Target, a nucleotidyltransferase domain-containing protein from a Planctomycetota bacterium: MKDISRELLDEIVRRLVETLRPLEIYLFGSHARGTPHRHSDLDLMVVVSDDAGDQHDLAGRAYLALVGLRVPVDVVVQHHRDVTKWAPVKCSLPHEATRKGKLIYAAGVGIGA

Starting design, a 74-residue minibinder: DEELIYEIFKDPELKKLYKKLQKKAENIPSHDARDYFRDVYRAISYALAENGGDVKEAVDDIKELIEHLIKELD

The binder meets the target with helices 3 and 4. Helix 3 runs from target H56 across a patch formed by F28, C91, S92, L93 and E96, with salt bridges to target D74 and K100. Helix 4 covers target W86, V89, C91 and S92 and offers acidic side chains to target K85 and K90. None of these binders has been made or assayed; all structures and outcomes are computed.

## Mutant 1: Y46M+A49Y

Y46M+A49Y is predicted to impair binding severely, so the starting design remains the template. Binder Y46 lies against target F28, C91, S92, L93 and E96, while binder A49 only grazes target R33. The mutant cannot be placed reliably, and either the lost ring or the added bulk could be responsible.

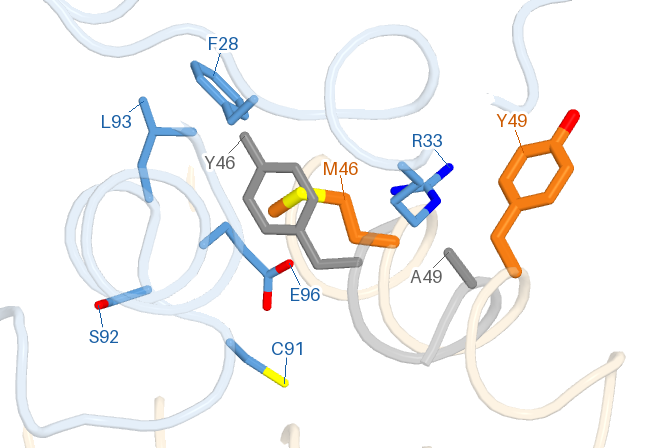
Y46M+A49Y, with old side chains gray, new ones orange, and target F28, R33, C91, S92, L93 and E96 blue. The close-ups each come from a single predicted structure, whose polar contacts are dashed; the description keeps to bonds found in a majority of the models.

## Mutant 2: Y46F

With Y46F the modelled interface improves, and this mutant becomes the template. Phenylalanine keeps tyrosine's contacts with target F28, C91, S92, L93 and E96. Dropping the hydroxyl may suit this partly nonpolar patch, but the contacts themselves do not explain the gain.

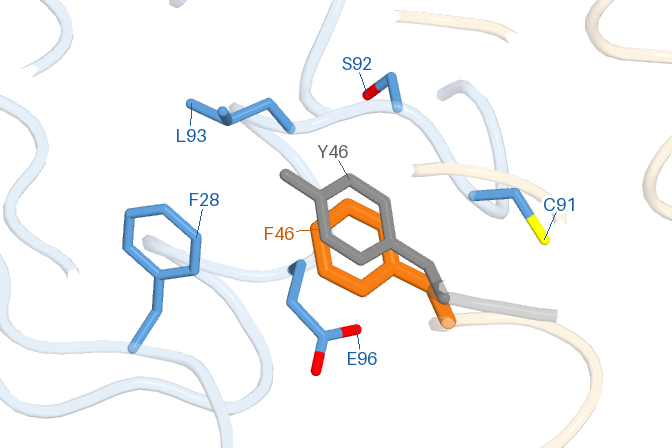
Y46F among target F28, C91, S92, L93 and E96.

## Mutant 3: L65S

The predicted effect of L65S is strongly negative, and leucine stays. On helix 4, L65 rests on target C91 and S92; with serine, no dependable binding pose emerges. A small polar side chain probably cannot replace leucine's packing against this loop.

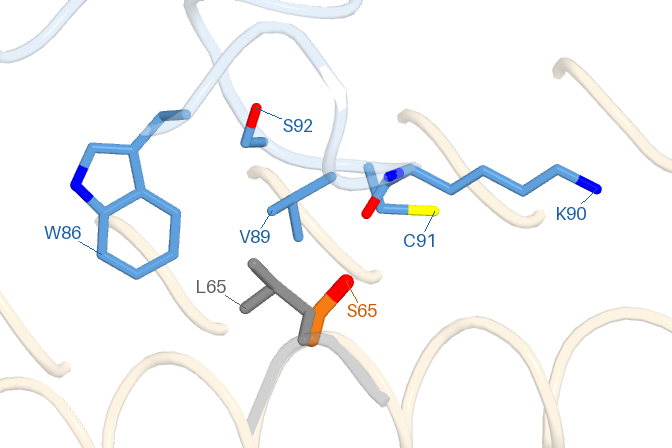
L65S laid onto the template's pose, beside target W86, V89, K90, C91 and S92.

## Mutant 4: H31N+E72R

H31N+E72R scores far below the template and is dropped. Binder N31 keeps little of histidine's contact with target H56. Binder R72 still lies against target W86, but its salt bridge is to target D82, where glutamate's was to K85. Placing a positive charge near that lysine may be costly, as may the thinner packing at H56.

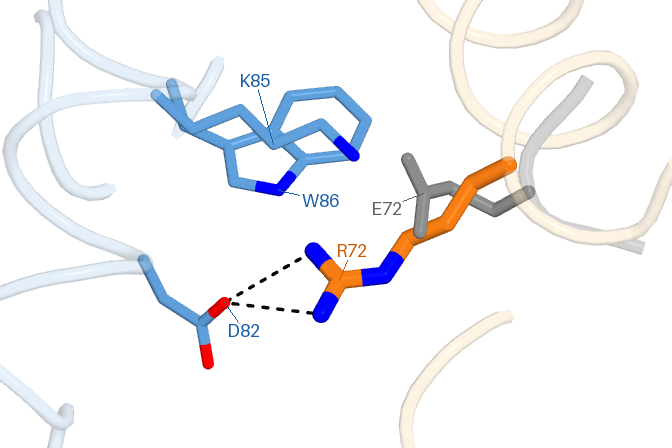
E72R with target D82, K85 and W86.

## Mutant 5: R42M+D61Y

R42M+D61Y is expected to hurt badly, leaving the template unchanged. Binder M42 still touches target L93 but loses arginine's salt bridge to target D74. Position 61 stays against target C91, and binder D35 gains a hydrogen bond to target Q55. The missing bridge is a plausible cause, though the bulky tyrosine may contribute.

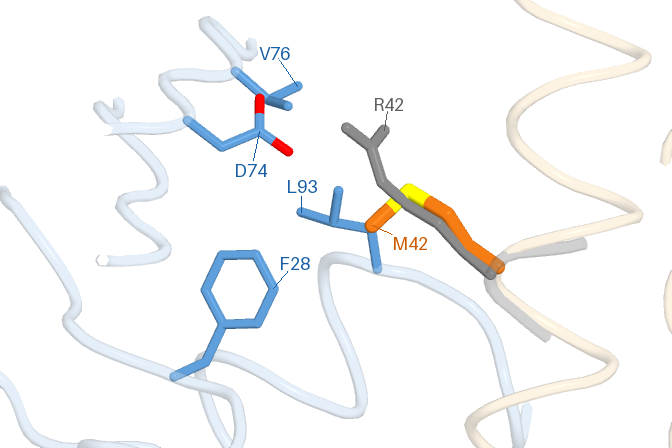
R42M with target F28, D74, V76 and L93.

## Mutant 6: H31L

H31L scores about level with the template and is not adopted. Leucine leans on target H56 as histidine does, and binder D35 also comes to rest against that residue. The imidazole at position 31 appears dispensable.

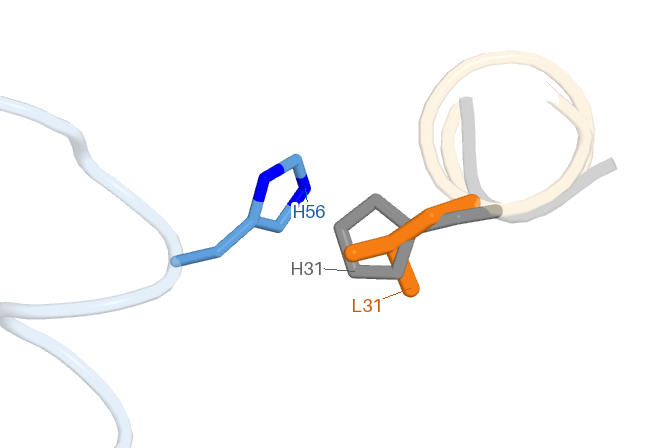
H31L beside target H56.

## Mutant 7: E50D+L69M

E50D+L69M is predicted to improve binding, and both substitutions enter the template. Binder D50 keeps the salt bridge to target K100, although it sits near the like-charged target E96. Binder M69 takes over leucine's contact with target W86, where its flexible side chain may fit the indole better. Elsewhere, binder D35 and E72 gain packing against target H56 and K85 respectively, while binder F46 leaves target S92. Neither substitution can be credited alone.

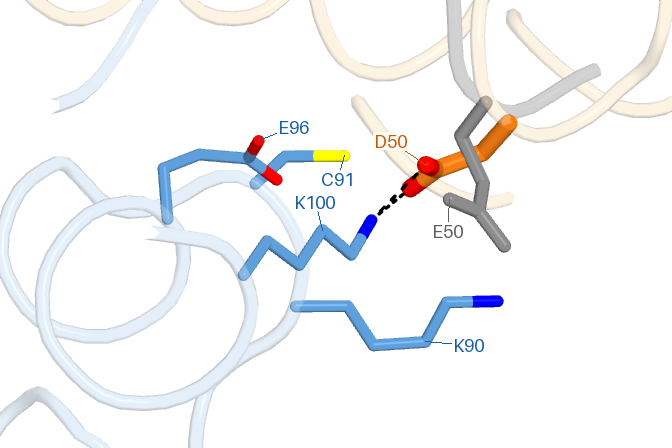
E50D with target K90, C91, E96 and K100.

## Mutant 8: D61E

The predicted effect of D61E is neutral, so aspartate stays. Binder D61 forms a salt bridge with target K90 and touches C91, whereas the longer glutamate merely lies against K90. Binder F46 regains target S92, and binder E72 nears the like-charged target D82. The K90 bridge seems to be optional here.

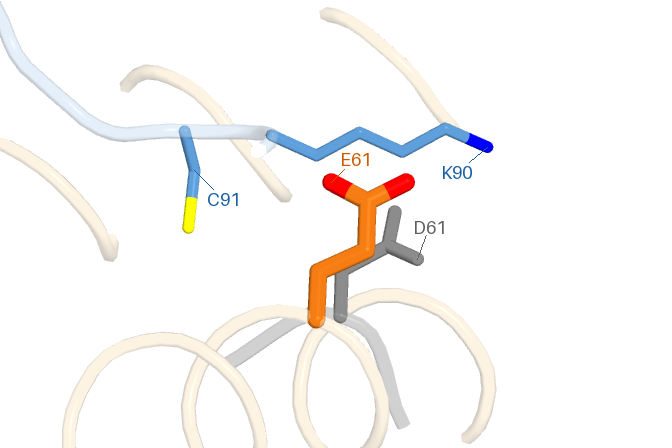
D61E beside target K90 and C91.

## Mutant 9: D61N+M69Y

The modelled interface deteriorates with D61N+M69Y, and neither is kept. Binder N61 touches target K90 and C91 but has no charge for a salt bridge. Binder Y69 remains on target W86, while binder E72 loses its packing against target K85. Either the lost charge or the larger, stiffer ring could account for the decline.

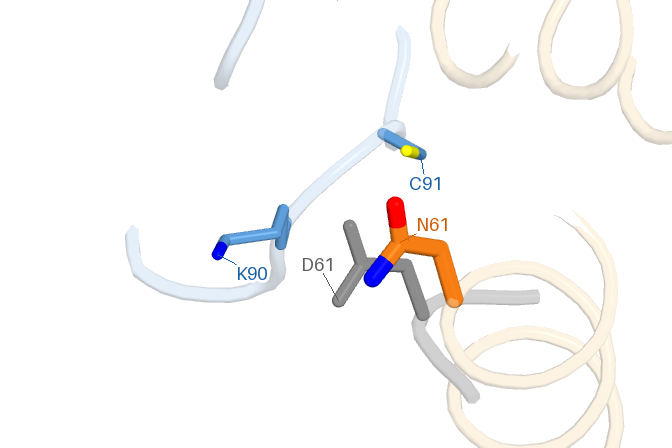
D61N beside target K90 and C91.

## Mutant 10: H31L+E72D

H31L+E72D scores above the template and replaces it. Binder L31 keeps the contact with target H56. Binder D72 retains the salt bridge to target K85 and the contact with W86, giving up only glutamate's packing against the lysine. Since H31L alone is neutral on an earlier template, the shorter acid is the likelier contributor, though it is not tested alone.

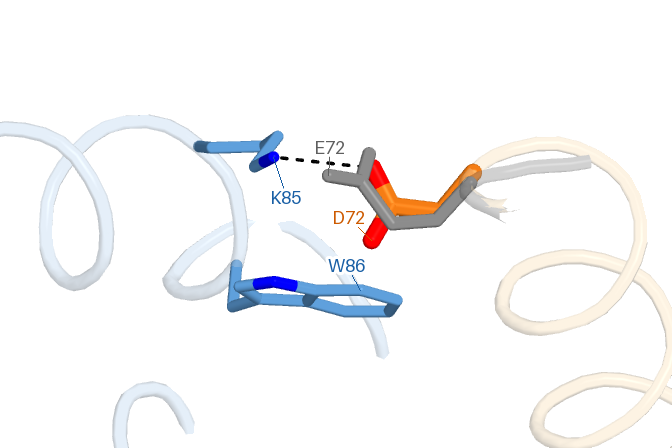
E72D with target K85 and W86.

## Mutant 11: D39I+A43S

D39I+A43S is expected neither to help nor to hurt, and the template stands. On helix 3, I39 settles against target L93, which aspartate only brushes, while S43 largely loses alanine's contact with target C91. Binder R42 adds a salt bridge to target D43, binder F46 trades target F28 for L93, and binder D61 loses packing against target K90 and C91. Gains and losses may cancel.

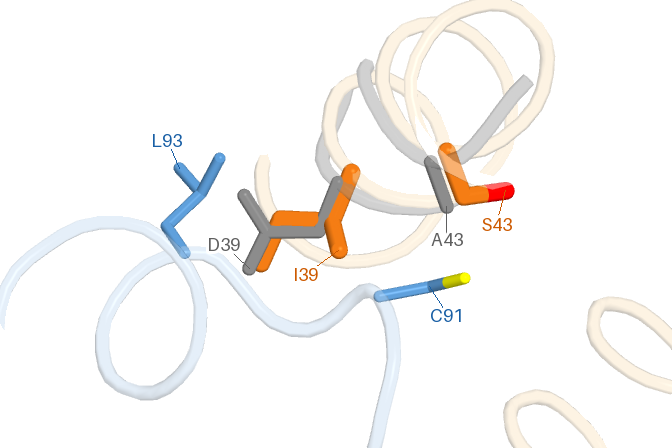
D39I+A43S with target C91 and L93.

## Mutant 12: F37I+I62M

F37I+I62M has a strongly negative predicted effect and is discarded. Neither position holds a steady contact with the target, before or after. Even so, binder D61 loses its hold on target K90, while binder Y36 and F46 pick up target W86 and L93 respectively. Altered packing within the binder may be shifting its helices.

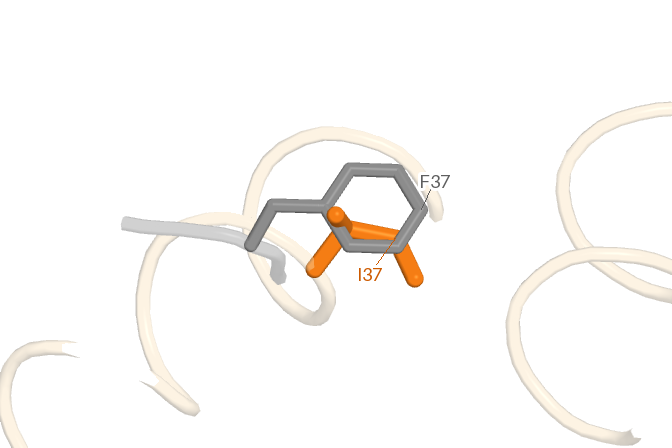
F37I, with no target residue close enough to draw.

## Mutant 13: F46Y

The reversion F46Y leaves predicted binding about the same, and phenylalanine is retained. Tyrosine keeps target C91 and E96 but loses F28. The advantage of phenylalanine in mutant 2 therefore seems to depend on the surrounding sequence.

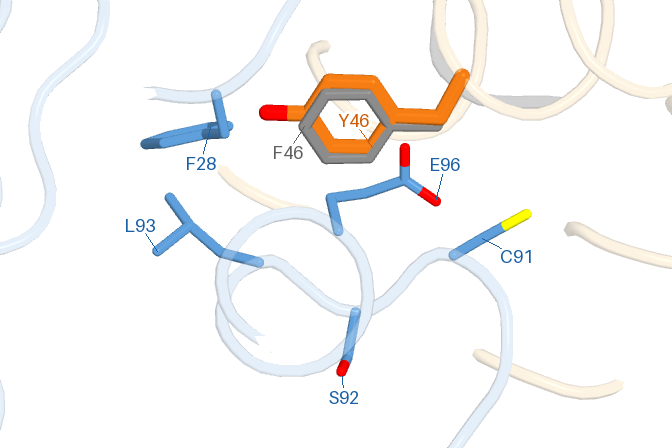
F46Y among target F28, C91, S92, L93 and E96.

## Mutant 14: V59T+D61N

V59T+D61N scores on a par with the template and is not carried forward. Position 59 makes no lasting target contact in either form. Binder N61 again touches target K90 and C91 without the salt bridge, and binder L65 loses target C91. This tolerance points toward M69Y as the liability in mutant 9, although the backgrounds differ.

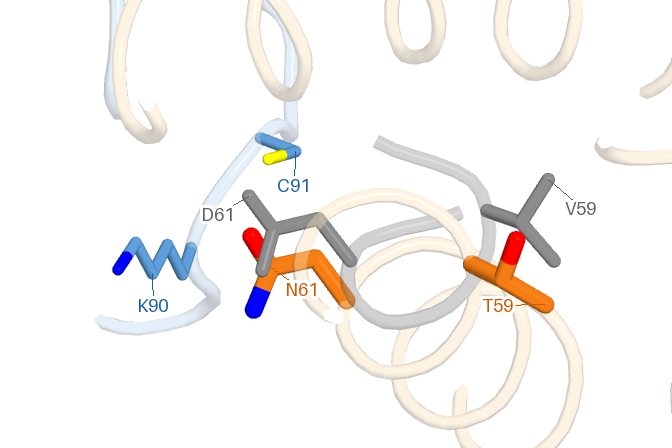
V59T+D61N with target K90 and C91.

## Mutant 15: S45Q+I62M

With S45Q+I62M the predicted effect is negligible, so the template holds. Neither position engages the target steadily. Binder D39 and F46 gain contact with target L93, and binder R42 bridges to target D43, without evident benefit. Because I62M is tolerated here, F37I becomes the main suspect in mutant 12.

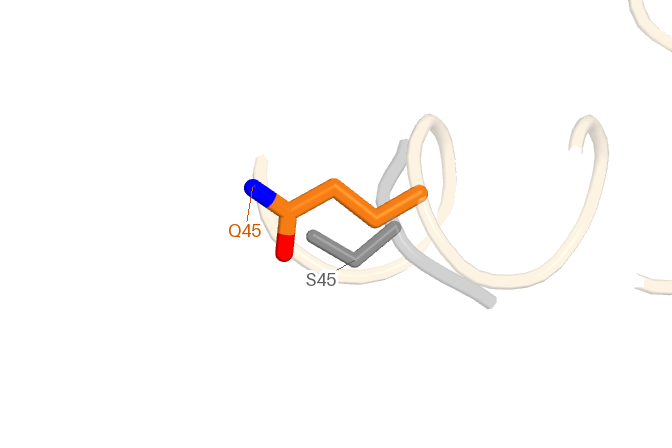
S45Q, with no target residue near enough to show.

## Mutant 16: R34E+F46V

R34E+F46V is predicted to leave binding essentially unchanged and is not adopted. Binder E34 loses arginine's glancing contact with target H56, and binder V46 keeps target C91 and E96 but not F28. Binder L31 gains a backbone hydrogen bond to target H56, and binder R42 a salt bridge to target D43. These may compensate, or the ring may be unnecessary in this background.

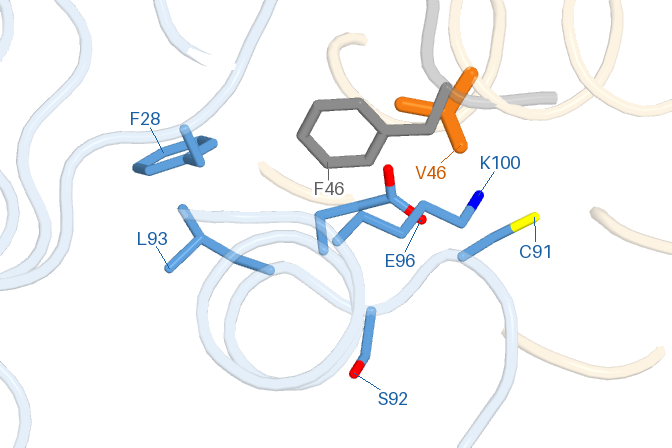
F46V among target F28, C91, S92, L93, E96 and K100.

## Final design and site preferences

The best design is mutant 10, which carries H31L+Y46F+E50D+L69M+E72D and scores far above the starting design.

Final sequence: DEELIYEIFKDPELKKLYKKLQKKAENIPSLDARDYFRDVYRAISFALADNGGDVKEAVDDIKELIEHMIKDLD

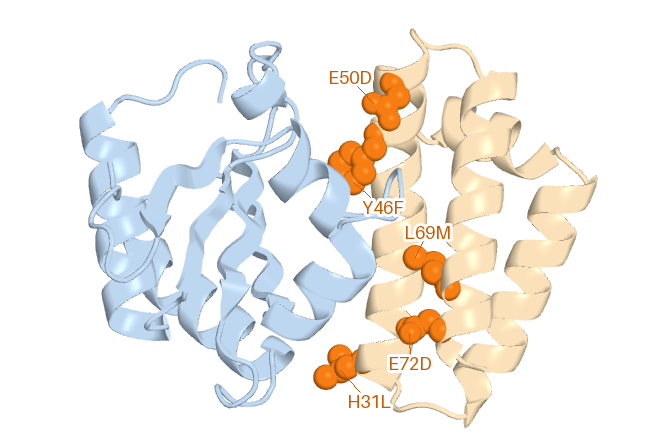
The whole final complex, target pale blue and binder pale orange, with side chains that differ from the start as orange spheres.

The predictions favor a nonpolar center flanked by charged partners. On binder helix 3, that means leucine or histidine at 31 and D35 against target H56, R42 pairing with target D74, and A43 and F46 against target C91. Position 46 tolerates tyrosine in the final background, and valine alongside R34E. On helix 4, L65 covers target C91 and S92, while H68 and M69 lie against target W86. Aspartates at binder 50 and 72, each introduced with another substitution, face target K100 and K85. The charge at binder 61 appears less important.

The predictions disfavor serine at 65 and, by inference, isoleucine at 37 and tyrosine at 69. Y46M+A49Y, H31N+E72R and R42M+D61Y are also best avoided, although the cost within each pair cannot be assigned to one substitution.